Tuning a helical minibinder against an Arenibacter protein

The target is 3-oxoacyl-ACP synthase from Arenibacter, or possibly one domain of it: MEASVKQQLNEFCKSFVENRFVRINSNIDSLQEALTAETKSSAGDKHETGRAMIQLEREKLGHQLAEVQLLQELFKKIPLKTGSSKVGLGSVVYTDMQIYYMGVSAGELKIDGVPYFAIAPNTPIGKLLLGKVVGDIVVFNTRKIIILKIE

The starting binder is a 64-residue miniprotein: MEYKEKLANYLKYLLDYVERRGRESIASSIRFFIEEVDAAETFEDVFEVYNDLQDYYEFYIKPL

Folding the sequences together gives this model.
């Protein structure tokens, strides 16, 4: 019929990553314009400090771009089929509290009225769930969360 | 950590802003981010939530 829950969550996360990619490139373009302006106004110590700060930001954006490109590649490879008995990237984790999707921290997506929360493995909840199996209990904000199903 | 408290307060402000506009999925997402800030044990945890929030704000809250 329509796209599966995993496919919809995968696309939701891919869209979030694409939006991040666009934003980073926009920031890179803006920084390049600022660097050009600093080069034309290269008088005095203040402009030398300005160039150093622009160069540091350039390195930061370069790292961010590399990170987002890695995420783009990872999402191409995430299996859409039910596979692992352990929580990992691409897992839909059904619990007695919320339903999570291990991807990126893109927030809530409702599918047929059911809320799913897209999370990343390196966030507080993601670190707790990663590698867990059905029946495992994790403690999140003093509350016990039982893993009921993993797809 | 003072940053943890500041981020939580900012999120509560955003939650009120979004709730007044009737945006339930966005409100639900913000409530979850508040829970993650509350669960954060390290500066890195707080920083990760902060970074994710910047993107989320730009994509879903700022356009409101």
């Amino acid at each position: 019929m329509e796209a599966s829950v995993k496919q919809q969550l995968n696309e939701f996360c891919k869209s979030f990553v694409e939006n991040r990619f666009v934003r980073i490139n926009s920031n890179i373009d803006s920084l390049q314009e600022a660097l050009t302006a600093e080069t034309k106004s290269s008088a005095g110590d203040k402009h030398e400090t300005g160039r150093a700060m622009i160069q540091l930001e350039r390195e930061k954006l370069g790292h961010q771009l590399a990170e987002v490109q890695l995420l783009q590649e990872l999402f191409k490879k995430i299996p859409l089929k039910t596979g692992s008995s352990k929580v990992g990237l691409g897992s839909v984790v059904y619990t007695d509290m919320q339903i999570y999707y291990m991807g990126v921290s893109a927030g809530e997506l409702k599918i047929d009225g059911v809320p799913y929360f897209a999370i990343a493995p390196n966030t507080p909840i993601g670190k707790l769930l990663l590698g867990k199996v059905v029946g495992d209990i994790v403690v999140f904000n003093t509350r016990k969360i039982i893993i009921l199903k993993i797809e | 950590m003072e940053y943890k408290e500041k981020l939580a307060n900012y999120l509560k402000y955003l939650l009120d802003y979004v709730e007044r506009r009737g945006r339930e999925s966005i409100a639900s997402s913000i409530r979850f981010f508040i829970e993650e800030v509350d669960a954060a044990e390290t500066f890195e945890d707080v920083f990760e939530v902060y970074n994710d929030l910047q993107d989320y704000y730009e994509f879903y809250i700022k356009p409101l």

The binder's second helix lies across the target's strand residues Tyr100, Glu108, Phe117, Ile119 and Phe140, and meets Pro124 and Ile125 in a target helix. Its third helix runs past the target's Lys127, Asn122 and Ser105 to another helix bearing Phe16, Asn19, Arg20 and Arg23. All structures and binding effects here come from computation, not measurement. Each round mutates the best design so far and is judged against it.

Round 1 changes Phe33 to Asn, Glu36 to Arg and Tyr56 to Lys, and as a result predicted affinity falls sharply. The binder's Glu36 had hydrogen bonded to the target's Thr123 and Ile125 backbone, Tyr56 had rested on target Ala106, and Phe33 had grazed target Ser105. The variant has no reliable docked position, and the blame cannot be divided among the mutations.

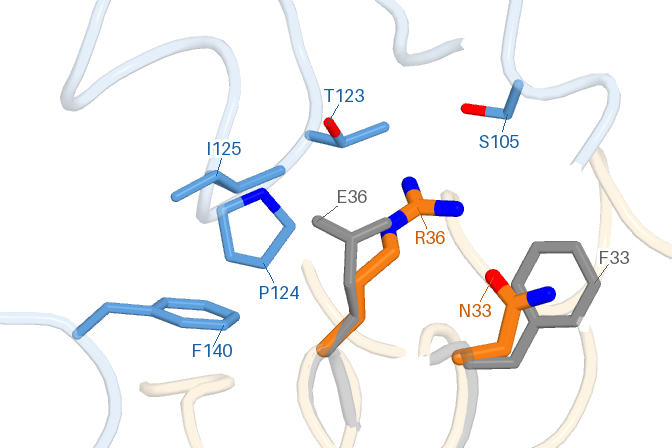
Glu36 to Arg and Phe33 to Asn, overlaid on the earlier pose near target Ser105, Thr123 and Ile125, with old side chains gray, new ones orange and target residues blue. These views use one predicted model apiece and draw its polar contacts as dashes; the description keeps to bonds found in a majority of the models.

If Glu36 to Trp is made instead, in round 2, the binder is expected to bind far worse. Besides making its hydrogen bonds, the glutamate fits against the target's Pro124 and Ile125. No dependable complex emerges with tryptophan, whose rigid double ring may be too large for this space.

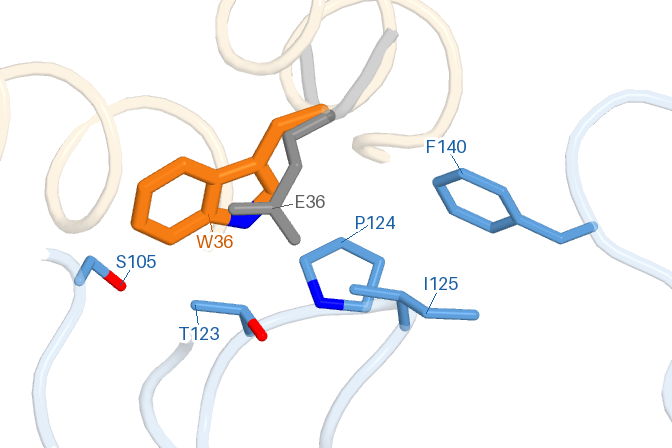
Glu36 to Trp beside target Thr123, Pro124 and Ile125.

In round 3, Ser28 to Lys in the binder's second helix strongly disfavors predicted binding. The serine had hydrogen bonded to the target's Glu108. Lysine might seem a natural partner for that acid, yet the binder no longer docks convincingly, perhaps because a long side chain has little room here.

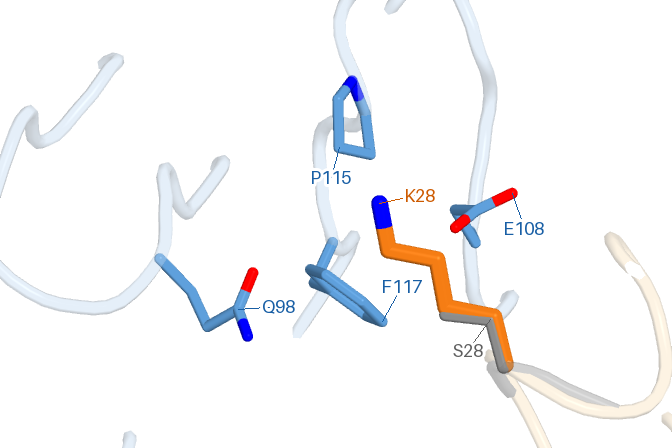
Ser28 to Lys, overlaid on the earlier pose near target Glu108 and Phe117.

For round 4, consider Glu48 to Ile, which greatly improves predicted binding. This third-helix position exchanges a hydrogen bond with the target's Asn122 for packing against both Asn122 and Thr123. A branched hydrocarbon probably covers this loop without the cost of stripping water from a charge. Ile48 is carried forward.

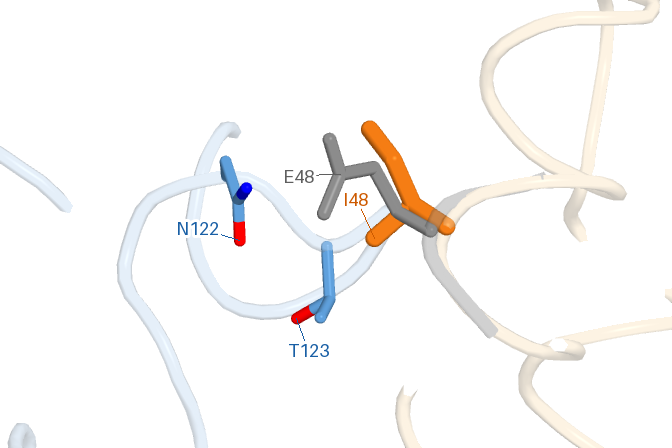
Glu48 to Ile beside target Asn122 and Thr123.

It would seem from round 5 that Ser25 to Thr leaves computed affinity about where it was. Serine hydrogen bonds to the target's Glu108, whereas threonine, with its extra methyl group, simply leans on it. The two contacts appear to be of similar worth, and Ser25 stays.

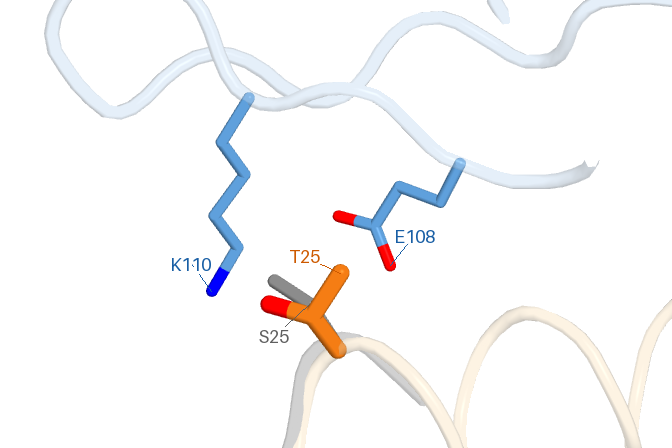
Ser25 to Thr near target Glu108 and Lys110.

The Glu36 to Ala variant of round 6 binds far worse, according to the prediction, and has no trustworthy pose. A methyl group can neither hydrogen bond to the target's Thr123 and Ile125 nor cover Pro124 and Ile125 as glutamate does. Taken with tryptophan, this suggests a space that must be filled but not overfilled.

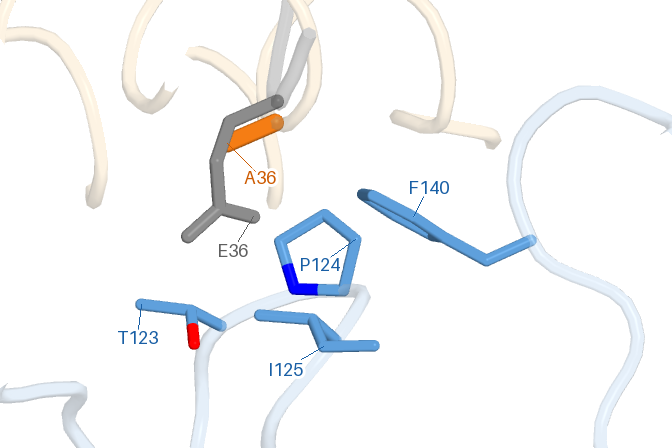
Glu36 to Ala facing target Thr123, Pro124 and Ile125.

As a result of Phe59 to Trp in round 7, predicted affinity decreases. Near the end of the binder's third helix, phenylalanine lies against the target's Phe16, Asn19 and Arg20. Tryptophan retains only Asn19, so the larger ring apparently sits less well on this helix.

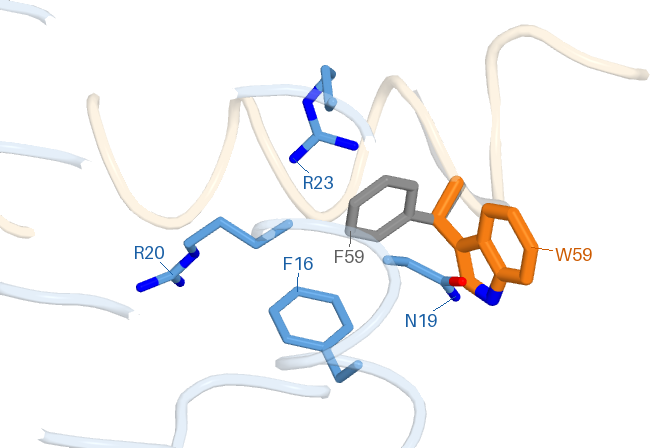
Phe59 to Trp near target Phe16, Asn19 and Arg20.

If Phe33 to His, Asp45 to Lys and Phe59 to Glu are made together, as in round 8, the binder is predicted to bind far worse. No credible complex remains to inspect. The binder's Asp45 had formed a salt bridge with target Lys127, so a lysine there could be repelled. The contacts of Phe33 with target Ser105 and of Phe59 with the Phe16 helix are disturbed too, and no single cause is established.

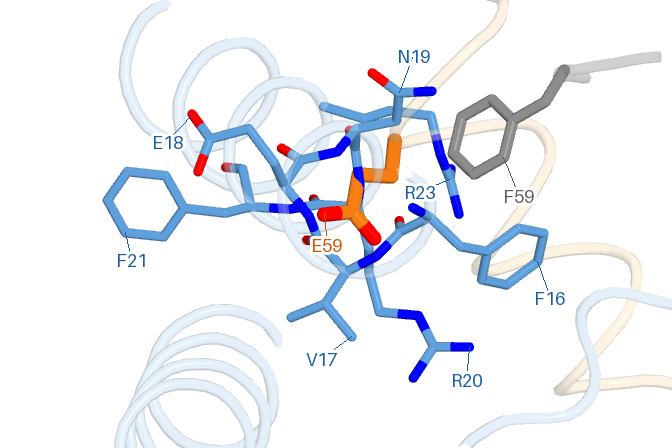
Phe59 to Glu, overlaid on the earlier pose near target Phe16, Asn19, Arg20 and Arg23.

In round 9, Phe59 to Tyr disfavors binding in the model. Tyrosine still touches the target's Phe16 and Asn19 and adds a hydrogen bond to Asn19, but it loses Arg20. The new bond seems insufficient to repay the lost packing.

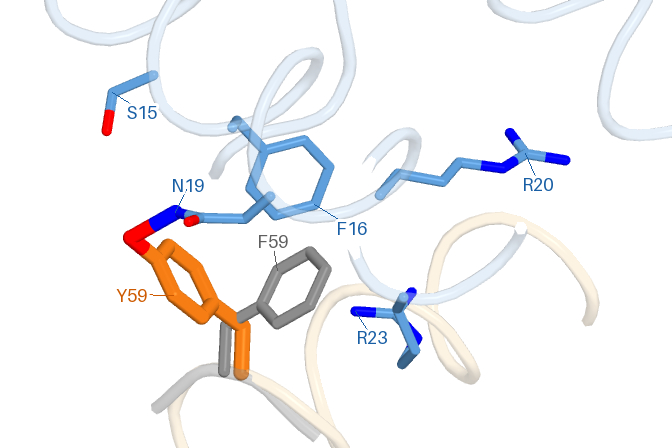
Phe59 to Tyr near target Phe16, Asn19 and Arg20.

Consider next Asp38 to Lys, Ala39 to Asn and Tyr56 to Phe, which in round 10 greatly worsen predicted binding and leave the docking uncertain. The binder's Ala39 had nestled against target Phe140, with a backbone hydrogen bond to Asn141, while Asp38 only brushed Asn141 and Tyr56 lay on target Ala106. Crowding at position 39 is plausible but is not tested alone.

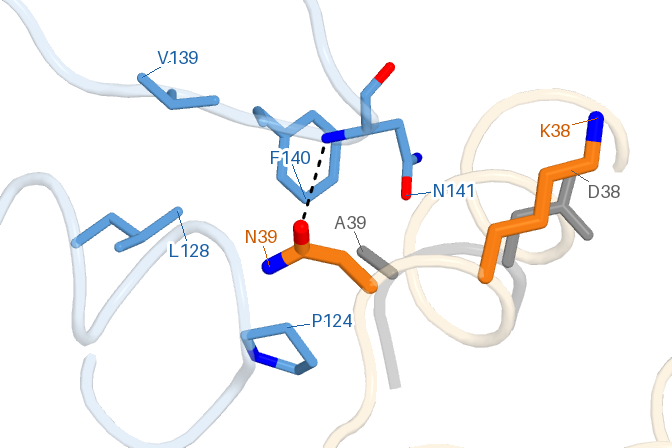
Ala39 to Asn and Asp38 to Lys near target Phe140 and Asn141.

In round 11, Asp55 to Ile would seem to leave predicted affinity unchanged. Isoleucine keeps the packing on the target's Phe16 and Arg20 but gives up salt bridges to Arg20 and Arg23. The binder's Glu58 now pairs with Arg23, which may compensate, while its Phe59 slips off Phe16. Asp55 is retained.

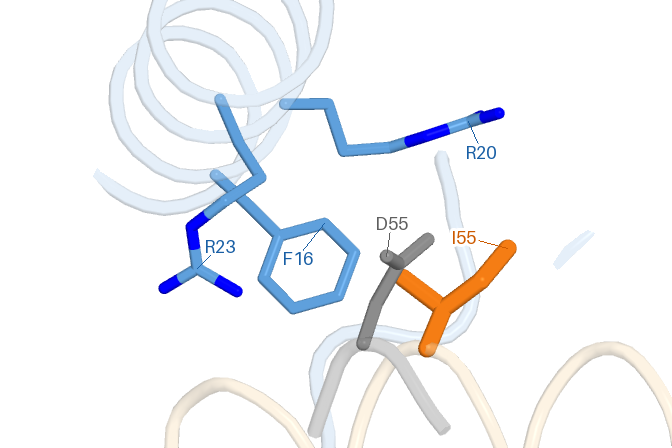
Asp55 to Ile beside target Phe16, Arg20 and Arg23.

The Asp45 to Asn variant of round 12 is expected to bind worse. Aspartate rests on the target's Pro124 and forms a salt bridge with Lys127, whereas asparagine keeps only a hydrogen bond to Lys127. Because the two side chains are nearly the same size, the charge probably matters.

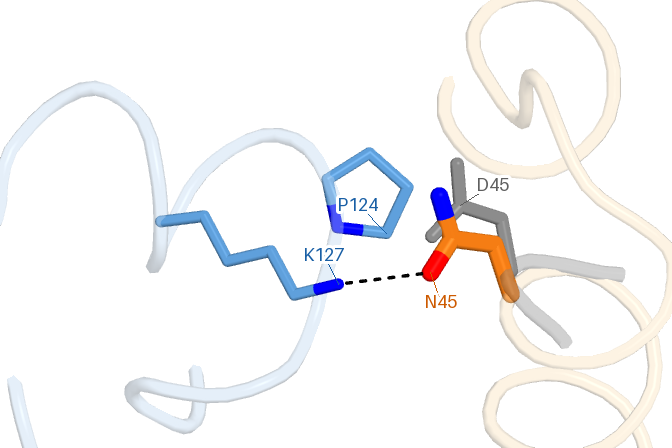
Asp45 to Asn near target Pro124 and Lys127.

Round 13 makes Phe59 to Glu on its own, and as a result computed affinity increases. Like tyrosine, glutamate touches the target's Phe16 and Asn19, hydrogen bonds to Asn19 and loses Arg20. It also forms a salt bridge with Arg23, taking over from the binder's Asp55, and this is the likeliest advantage. Elsewhere, the binder's Ser28 and Tyr56 gain packing on target Glu108 and Gly107, respectively. Glu59 is kept, showing that a useful mutation can be hidden in a poor combination such as round 8.

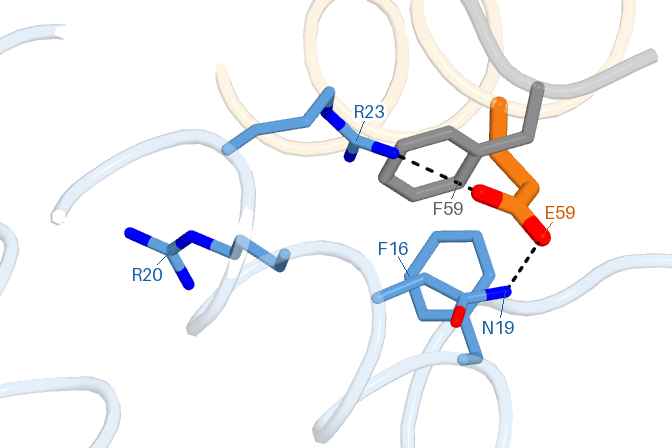
Phe59 to Glu beside target Phe16, Asn19 and Arg23.

If Asp55 to Asn is made, in round 14, the binder is predicted to bind about equally well. The remaining salt bridge to the target's Arg20 disappears, but packing on Phe16 and Arg20 persists. As with isoleucine, charge seems dispensable here, and the best design so far stands.

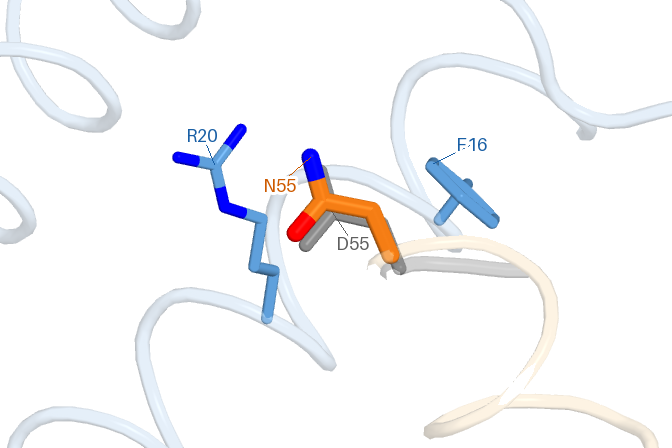
Asp55 to Asn beside target Phe16 and Arg20.

In round 15, Glu24 to Gln, Glu36 to Tyr and Ala40 to Lys together strongly disfavor predicted binding, with no pose that can be trusted. The binder's Glu24 and Ala40 had only skimmed target Lys110 and Pro124, respectively. Replacing the closely fitted Glu36 is the natural suspect, although a long lysine at 40 could also interfere.

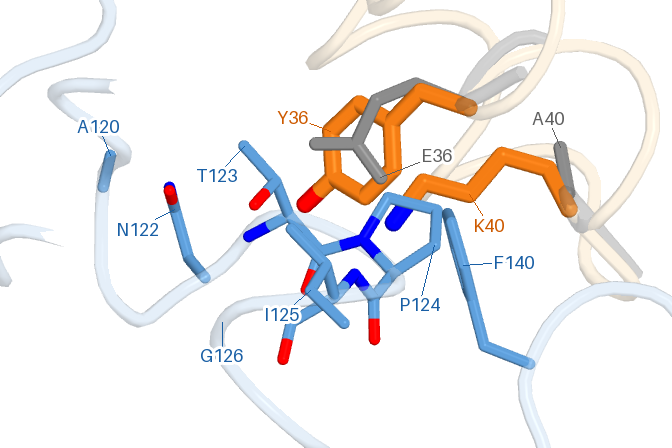
Glu36 to Tyr and Ala40 to Lys, overlaid on the earlier pose near target Thr123, Pro124, Ile125 and Phe140.

For round 16, consider Leu11 to Ala, Phe32 to Leu and Glu36 to Gln, which together improve predicted binding. Position 11, in the binder's first helix, has no lasting target contact either way. Leu32 keeps the target's Tyr100 and Phe117 but no longer reaches Ile119 or Ile125. Gln36 preserves glutamate's packing and hydrogen bonds, possibly at a lower cost of burial because it is neutral. The contacts do not reveal which mutation is responsible, and all three are carried forward.

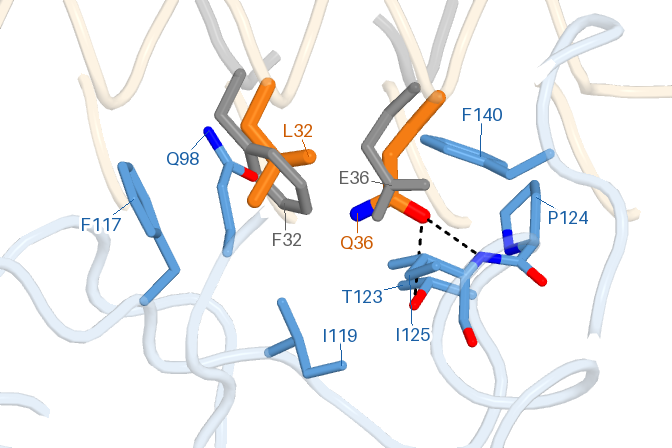
Glu36 to Gln and Phe32 to Leu near target Phe117, Ile119, Thr123 and Ile125.

It would seem from round 17 that Gln36 to Phe leaves modelled affinity where it was. Both hydrogen bonds vanish, but the ring spreads over the target's Ile119, Thr123, Pro124, Ile125 and Phe140. Hydrophobic packing can apparently substitute for polar bonds here, perhaps helped by the smaller Leu32 nearby, which the tryptophan and tyrosine variants lacked. Gln36 stays.

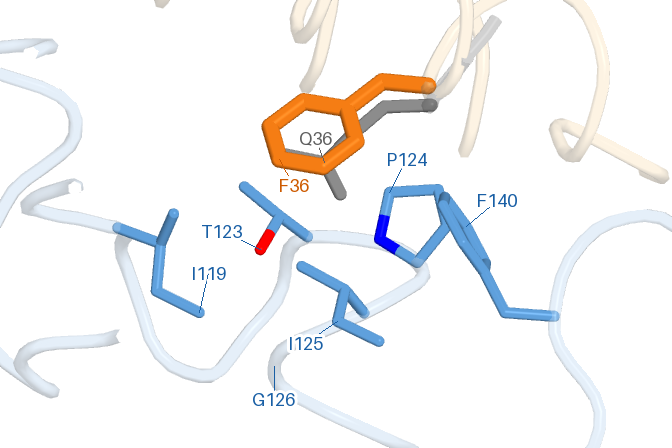
Gln36 to Phe among target Ile119, Thr123, Pro124, Ile125 and Phe140.

The best design overall comes from round 16 and is predicted to bind far better than the start, with a confidently modelled interface. It carries Leu11 to Ala, Phe32 to Leu, Glu36 to Gln, Glu48 to Ile and Phe59 to Glu: MEYKEKLANYAKYLLDYVERRGRESIASSIRLFIEQVDAAETFEDVFIVYNDLQDYYEEYIKPL

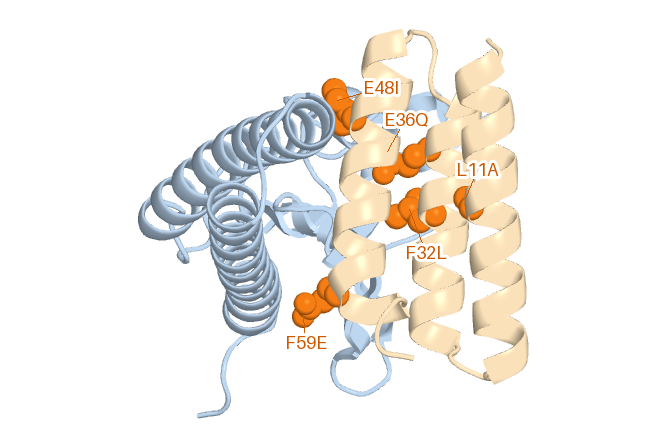
The whole final complex, with the target pale blue, the binder pale orange and side chains that differ from the start as orange spheres.

On the binder's second helix, the predictions favor a side chain at 36 that fits the target's Thr123 to Ile125 stretch, either by hydrogen bonding, as glutamine does, or by packing, as phenylalanine does alongside Leu32. They support a hydrophobic residue at 32 against target Tyr100 and Phe117, and small residues at 25 and 28 near target Glu108. Alanine at 39, beside target Phe140, is the cautious choice.

On the third helix, they favor isoleucine at 48 against target Asn122 and Thr123, an acid at 45 for Lys127, and glutamate at 59 for Asn19 and Arg23. Position 55 packs on target Phe16 and Arg20 with or without a charge. They weigh against alanine or tryptophan at 36, lysine at 28, removing the charge at 45, and enlarging the ring at 59.